# Side-chain replacements in a minibinder against a YopX family protein

The target was a YopX family protein from the Bacillus subtilis group.

Target sequence: MNTAYRVWDGENMHYGDDVNLTLFIRDKVWTLYKDSAGLCPDIVASSQDGKSVLMWGTGLKDKSLYDGDIVKYGTFNYQKGVICYDTHQATFKIVPVLFYLENAGNGGWTGNSIRKTVPLKVIGDVYQNSELLVGVK

Starting binder: SIEEAIKIIKKTLRKYIKRYMYYNNKKEDAVEESGSSGEESEILKIILEILLVILEILEKLEKKIEEQQ

Predicted complex (target, then binder):
């Protein structure tokens, strides 16, 4: 079972391996709480705050990849791609940046399969490193 | 115009790259299930990298022409 996640709150990225975080999910709504010195935990992000994004890990062995990661991949001419979930094949794909920008992230079904033997390196993500999406390299 | 021709070529190339990417994914899935060799899929992957480079060149050429106007 894959429970790896991270949350972009509009300013900062929160990874789910932080023991001070609790992700609460009910009825298609999620809220991220963080422990505090006070009596109640702080709300740091929510599906209903209009800015936060929940991203699941891919669950791939030997690769720490999340939905929205920007990677360099390829054999002779390293390309930039975005890790996206393809709902048609129920799997994560590497979507070339040009196609990602065309479909606003819904282009997961028009990407390369993430194979064990494909060399790839995470260079950022679409929220913290949006500048990497502007250049075609 | 040259700019219009570049836009048409880019649109056509994007369409074919998407088709071949979809086809290659199906071929890779079949190879993994059957355990057969993946030589055709690897060659197609190289072709796709070349097509993406051509698309990048067209993007840069279009931008350069716009900057000269």
């Amino acid at each position: 079972m894959n429970t790896a996640y991270r949350v972009w709150d509009g300013e900062n990225m929160h990874y789910g391996d932080d023991v001070n975080l609790t992700l609460f999910i009910r009825d298609k709504v999620w809220t991220l709480y963080k422990d505090s010195a006070g009596l109640c935990p702080d709300i740091v992000a929510s599906s209903q705050d209009g800015k936060s994004v929940l991203m699941w890990g891919t669950g791939l062995k030997d690769k720490s990849l999340y939905d929205g990661d920007i990677v360099k991949y390829g054999t002779f001419n390293y390309q930039k791609g975005v890790i996206c979930y393809d709902t048609h094949q129920a799997t994560f794909k590497i979507v070339p940046v040009l196609f990602y920008l065309e479909n606003a992230g819904n282009g997961g079904w028009t990407g390369n399969s993430i194979r064990k033997t494909v060399p790839l390196k995470v260079i950022g993500d679409v929220y913290q490193n949006s500048e990497l999406l502007v250049g075609v390299k | 115009s040259i700019e219009e021709a570049i836009k048409i070529i880019k649109k056509t190339l994007r369409k074919y790259i998407k088709r071949y990417m979809y086809y290659n994914n199906k071929k890779e899935d079949a190879v993994e299930e059957s355990g057969s060799s993946g030589e055709e899929s690897e060659i197609l992957k190289i072709i796709l990298e070349i097509l993406l480079v051509i698309l990048e060149i067209l993007e840069k050429l279009e931008k350069k022409i716009e900057e000269q106007q």

Nothing was measured in a laboratory: every structure was predicted, and every effect was judged from the computed interface.

## 1. K18L/E49S/L52G

In the binder's first helix, Lys18 touched target Phe99 and Thr110 and formed a salt bridge with Glu102. In its second helix, Glu49 hydrogen-bonded to the target loop at Thr75 and Phe76, while Leu52 rested against target Gln79 and Pro96.

Predicted affinity decreased relative to the starting design, and the mutant could not be placed reliably on the target. Leucine cannot form a salt bridge, serine has little reach, and glycine removes packing while loosening a helix. Any of these could have been responsible.

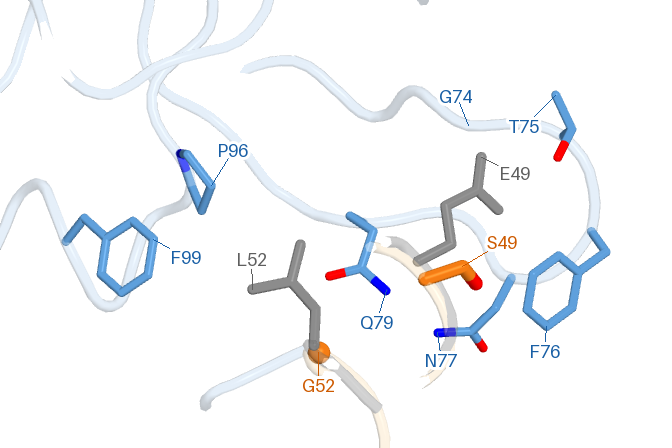
E49S and L52G near target Thr75, Phe76, Gln79 and Pro96, overlaid on the earlier pose, with old side chains gray, new ones orange and target residues blue. Throughout, dashed lines are the polar contacts of just the one model drawn; some don't hold up in repeat predictions, and the text doesn't count them.

## 2. R14N/M21N/E28N

Three first-helix residues became asparagine. Arg14 had leaned on target Phe99, Met21 had sat among target Pro96, Phe99 and Gly111, and Glu28 had grazed target Ser113.

This mutant lost predicted affinity, and its binding position was uncertain. A short, polar asparagine was probably a poor substitute for methionine on a hydrophobic patch, although the three effects could not be separated.

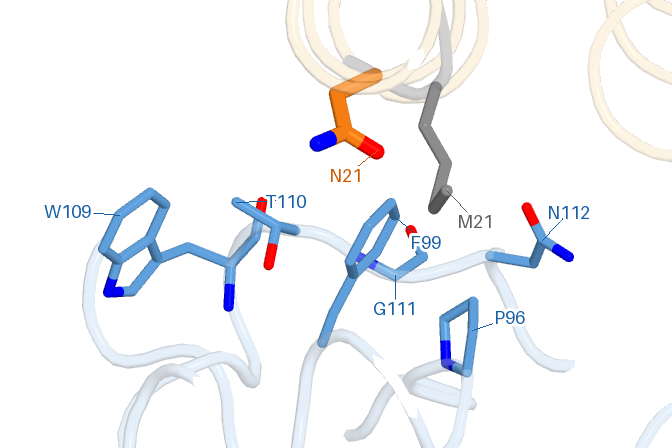
M21N overlaid on the earlier pose, beside target Pro96, Phe99 and Gly111.

## 3. R14L/K60W

Binder Arg14 lay against target Phe99, whereas Lys60, on the second helix, only brushed target Val136.

The pair decreased predicted affinity and left no dependable picture of the contacts. Leucine may have lacked the reach or charge to suit target Phe99 and nearby Glu102, or tryptophan may have been too bulky at its site.

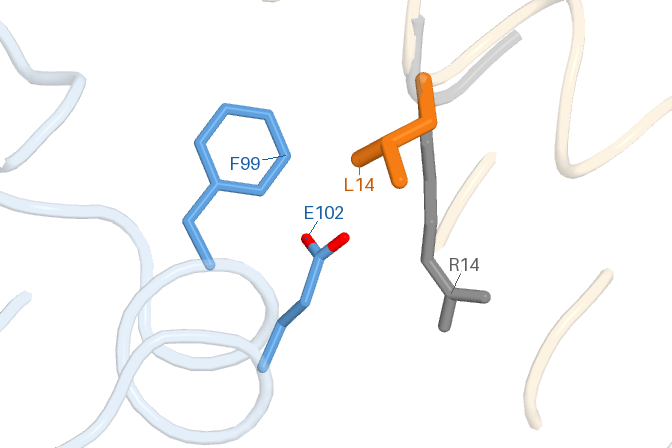
R14L with target Phe99 and Glu102.

## 4. I46F/E49L/E56R

On the second helix, Ile46 lightly touched target Thr75 and Phe76, whose backbone hydrogen-bonded to binder Glu49. Binder Glu56 made marginal contact with target Val136.

Predicted affinity fell, with no convincing bound arrangement. A leucine side chain cannot accept hydrogen bonds from a loop, which offered one explanation. The larger residue at 46 and the charge reversal at 56 could also have contributed.

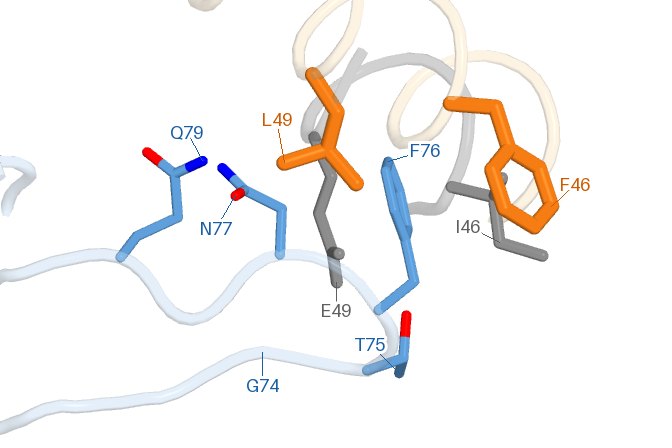
E49L and I46F overlaid on the earlier pose, along the target loop from Gly74 to Asn77.

## 5. R14Y/E49Y/L52H/L55P

All four binder residues had partners on the target: Arg14 met Phe99, Glu49 held the loop at Thr75, Leu52 met Gln79 and Pro96, and Leu55 met Leu98.

The result was a decrease in predicted affinity and an unresolved binding mode. Proline lacks the backbone NH that a helix needs and may have distorted the second helix, but the other replacements were plausible causes too.

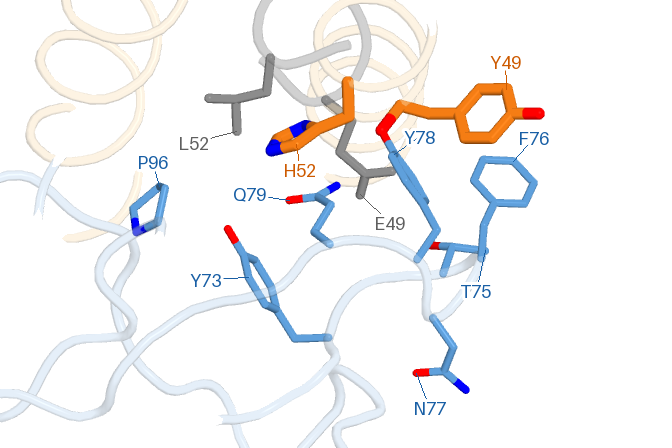
E49Y and L52H near target Thr75, Phe76, Gln79 and Pro96.

## 6. E28R/L52N/K60R

Binder Leu52 was seated against target Gln79 and Pro96. Binder Glu28 and Lys60 only skimmed target Ser113 and Val136, respectively.

Predicted affinity decreased, and the new contacts could not be trusted. Asparagine may have given up useful nonpolar packing, while arginine at 28 may have been repelled by target Arg115.

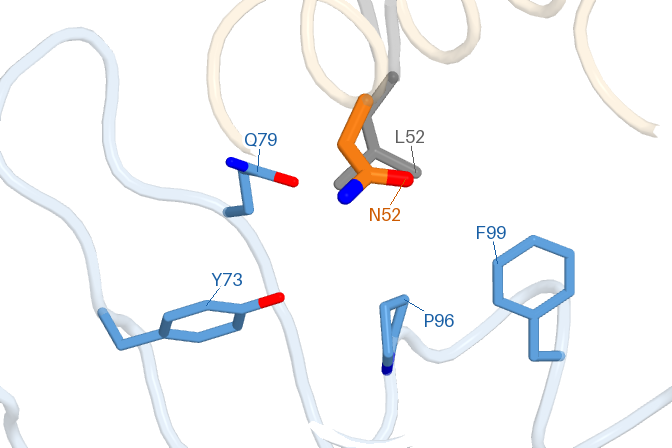
L52N among target Tyr73, Gln79, Pro96 and Phe99.

## 7. I50L

Ile50, on the binder's second helix, lay against target Phe76.

Predicted affinity was essentially unchanged, so the starting sequence remained the best design so far. Leu50 kept the same contact, suggesting that this site accepted either branching pattern in a hydrophobic side chain of this size.

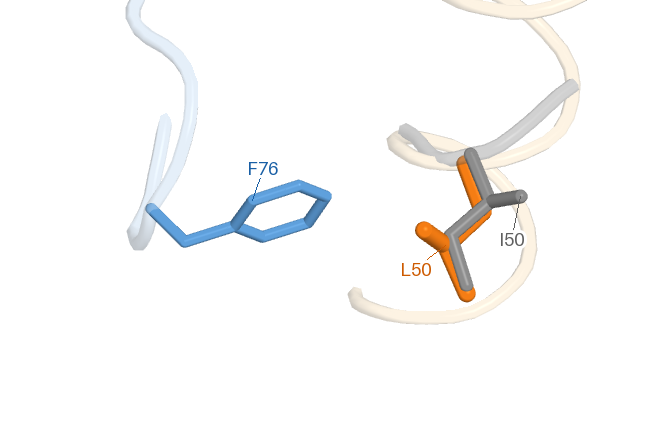
I50L beside target Phe76.

## 8. M21N/I46L

Binder Met21 contacted target Pro96, Phe99 and Gly111, and binder Ile46 sat at the fringe of target Thr75 and Phe76.

The mutant showed decreased predicted affinity and no well-defined position on the target. Because I46L was conservative and M21N had also appeared in mutant 2, lost methionine packing was the likelier cause, though it was never tested alone.

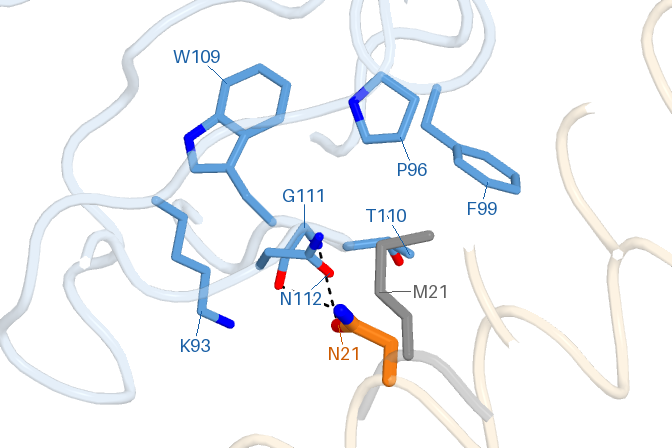
M21N with target Pro96, Phe99, Thr110 and Gly111.

## 9. N25E/E42A

Asn25, on the first helix, hydrogen-bonded to the backbone of target Gly111 and Ser113. Glu42, on the second, had no lasting target contact.

Predicted affinity increased, and this mutant became the best design so far. Glu25 hydrogen-bonded to target Asn112 and Ser113 and engaged target Arg115 through both a salt bridge and a backbone hydrogen bond. Binder Asp29 also paired with that arginine, although binder Glu49 lost its hold on target Phe76. Ala42 made no steady contact, so glutamate's reach and charge at 25 seemed the more likely source of the gain, without being isolated.

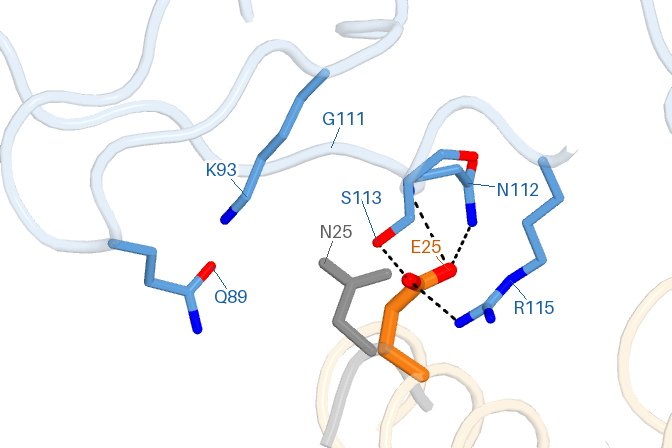
N25E near target Gly111, Asn112, Ser113 and Arg115.

## 10. E28R/I46V/E59K

In the updated binder, Glu28 formed a salt bridge with target Arg115, Ile46 touched target Thr75, and Glu59 lay against target Leu98.

A large decrease in predicted affinity followed, with no reliable complex. Arginine at 28 would have turned an attraction to target Arg115 into a repulsion, a plausible cause, though the other two replacements may have added to the loss.

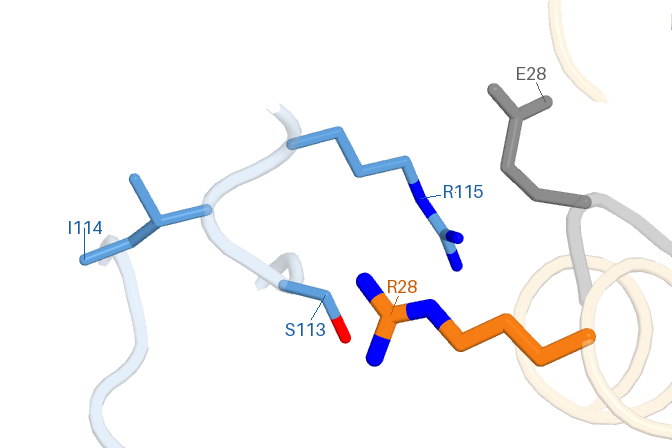
E28R overlaid on the earlier pose, beside target Ser113, Ile114 and Arg115.

## 11. N24Y/E56N/E59Y/K60E

Binder Asn24 had no regular partner. Toward the end of the second helix, Glu56 grazed target Leu98 and Val136, Glu59 touched target Leu98, and Lys60 touched target Val136.

Together these replacements increased predicted affinity, and all four were carried forward. Asn56 settled against target Leu98 and Val136, Tyr59 kept the Leu98 contact, Glu60 met target Gly135, and Tyr24 just reached target Asn112. Binder Glu49 gained a backbone hydrogen bond to target Gln79, while binder Met21 lost contact with target Pro96. Closer packing around target Leu98 and the target's C-terminal tail may have helped, but no single replacement could be credited.

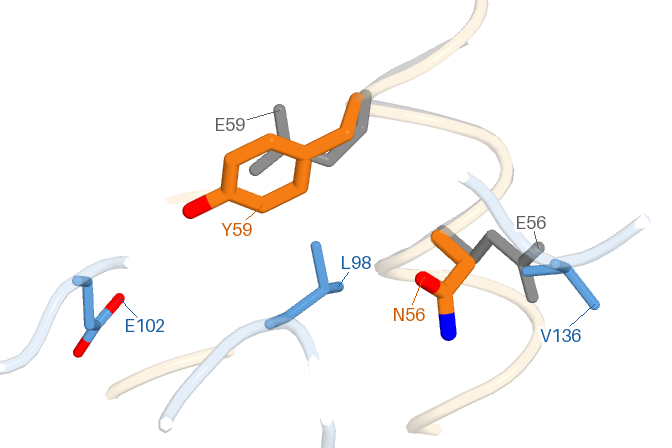
E56N and E59Y with target Leu98, Glu102 and Val136.

## 12. E25D/I50T

Binder Glu25 held a polar network with target Asn112, Ser113 and Arg115. Binder Ile50 no longer touched the target consistently.

Predicted affinity dropped sharply, and the binder's placement became uncertain. Aspartate keeps the charge but is one carbon shorter, like the original asparagine, so reach may have mattered at 25. Threonine, a weaker helix former, could also have hurt at 50.

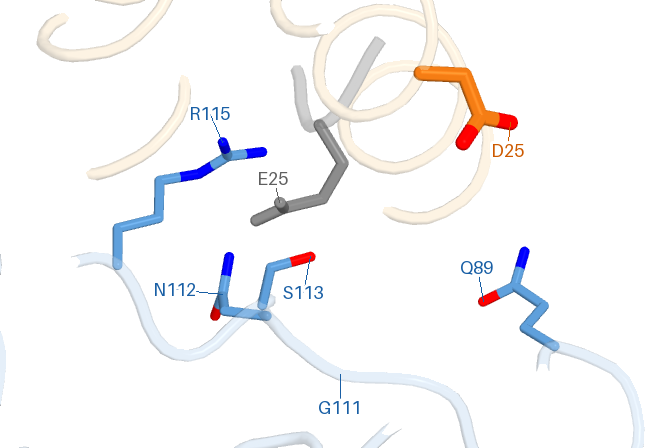
E25D overlaid on the earlier pose, near target Asn112, Ser113 and Arg115.

## 13. I46Y/V53S/I57D

These hydrophobic second-helix residues made little contact. Ile46 brushed target Thr75 and Phe76, Val53 brushed target Tyr78 and Gln79, and Ile57 had no stable partner.

Predicted affinity rose, making this the best design so far. Tyr46 packed against target Phe76, Asp57 formed a salt bridge with target Lys137, and Ser53 lightly touched target Gln79 and Lys137. Binder Lys45 gained contacts with target Thr75 and Phe76. Binder Glu49 regained its bond to the target Phe76 backbone while losing some contacts with Thr75, and binder Leu52 let go of target Phe99. The aromatic contact and the new charge pair were both plausible contributors.

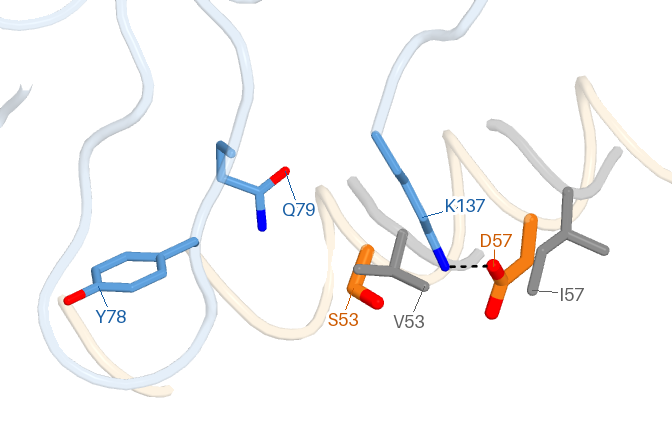
V53S and I57D with target Tyr78, Gln79 and Lys137.

## 14. K18R

At this stage, Lys18 on the first helix rested against target Thr110.

Although the charge was preserved, predicted affinity decreased greatly. The binder shifted, leaving Arg18 in only faint contact with target Phe99. Packing was also lost between binder Glu25 and target Ser113, and between binder Asn56 and target Val136. Arginine's broad guanidinium group may not have fitted where lysine did.

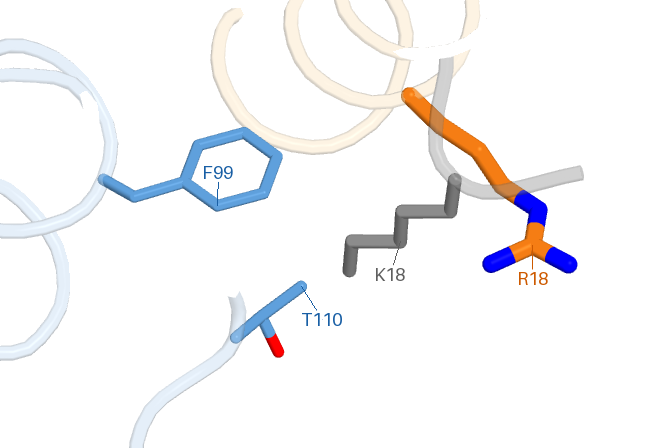
K18R with target Phe99 and Thr110.

## 15. E49V

Binder Glu49 lay against target Gly74 and Phe76 and hydrogen-bonded to the backbone of target Thr75, Phe76 and Asn77. Its own backbone bonded to target Gln79.

This single replacement caused a steep decrease in predicted affinity, and no trustworthy complex emerged. A carboxylate can accept hydrogen bonds from a loop's exposed backbone NH groups, which valine's side chain cannot do. Losing that anchor was the likely cause, consistent with the earlier mutants that included serine, leucine or tyrosine here.

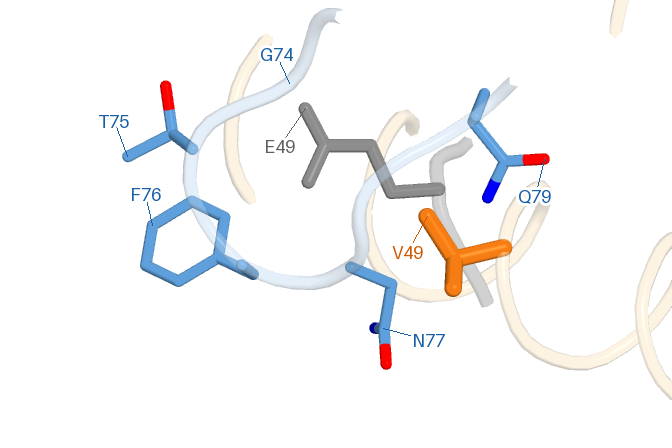
E49V overlaid on the earlier pose, beside target Gly74, Thr75, Phe76 and Asn77.

## 16. K45E

Binder Lys45, one helical turn from Glu49, hydrogen-bonded to target Thr75 and leaned on target Phe76.

Predicted affinity decreased. Glu45 bonded to the target backbone from Thr75 to Tyr78, but the binder moved. Its Ile17 gained contacts with target Pro96 and Leu98, and its Tyr20 with target Gln79, while its Lys18 left target Thr110 and its Glu25 lost some contacts with target Ser113 and Arg115. A second glutamate may have competed for the loop and drawn the binder out of register.

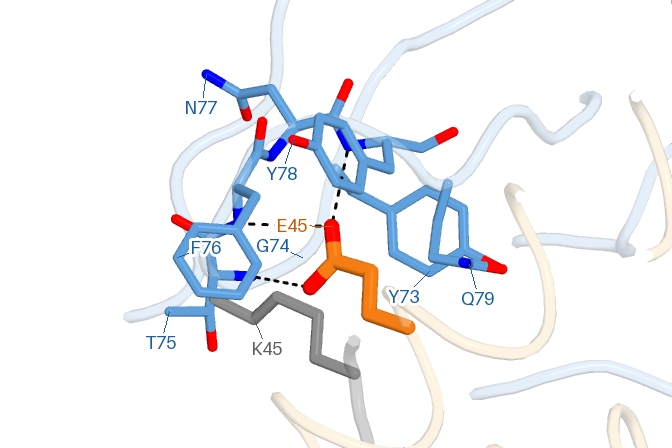
K45E along target Tyr73 to Gln79, with the old binder overlaid on the new pose.

## 17. K10M

Lys10, on the binder's first helix, had no persistent contact with the target.

Predicted affinity increased, and the replacement was kept. Met10 had no steady partner either, though binder Met21 gained contact with target Phe99 and lost it with target Asn112. The contacts did not clearly explain the gain.

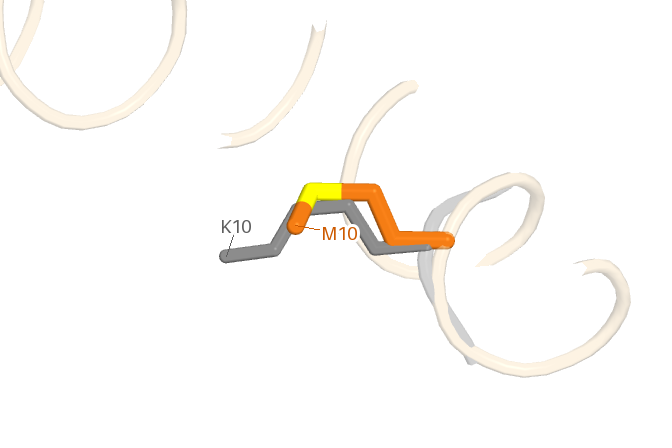
K10M, with no target residue near enough to be drawn.

## The final design and what the predictions favored

Mutant 17 was the best overall, carrying K10M/N24Y/N25E/E42A/I46Y/V53S/E56N/I57D/E59Y/K60E. Its predicted affinity was far above that of the starting design, and its interface was modelled with confidence.

Final binder: SIEEAIKIIMKTLRKYIKRYMYYYEKKEDAVEESGSSGEESAILKYILEILLSILNDLYELEKKIEEQQ

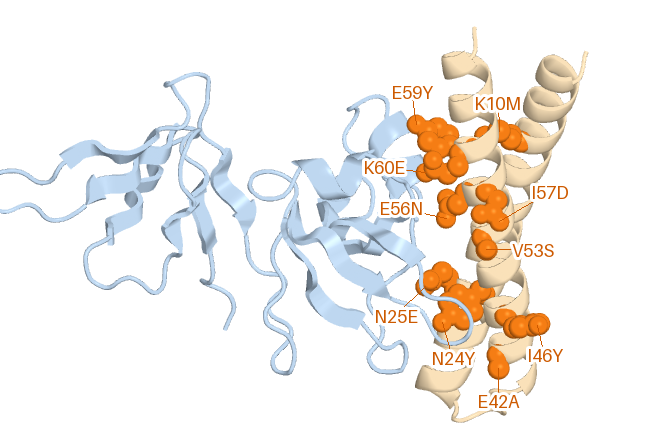
The whole final complex, with the target pale blue, the binder pale orange and side chains that differ from the start as orange spheres.

The predictions favored a glutamate at each of two target loops. Binder Glu49 held the backbone from target Thr75 to Asn77, with binder Lys45 and Tyr46 against target Phe76. Binder Glu25 reached target Asn112, Ser113 and Arg115, while the binder's acidic Glu28, Asp29 and Glu32 gathered around that arginine.

They also favored nonpolar cover for target Pro96, Leu98 and Phe99, supplied by binder Ile17, Met21, Leu52, Leu55 and Tyr59. Beside this patch, binder Arg14 paired with target Glu102, and binder Lys18 fitted against target Thr110. Polar and acidic side chains at binder positions 56, 57 and 60 suited the target's tail at Val136 and Lys137.

The clearest things to avoid, each tested alone, were valine at binder position 49, arginine at 18 and glutamate at 45. Less directly, the predictions for combined mutants argued against shortening Glu25, placing a positive charge at 28, replacing Arg14, putting proline in the second helix, or exchanging Met21 or Leu52 for small or polar residues.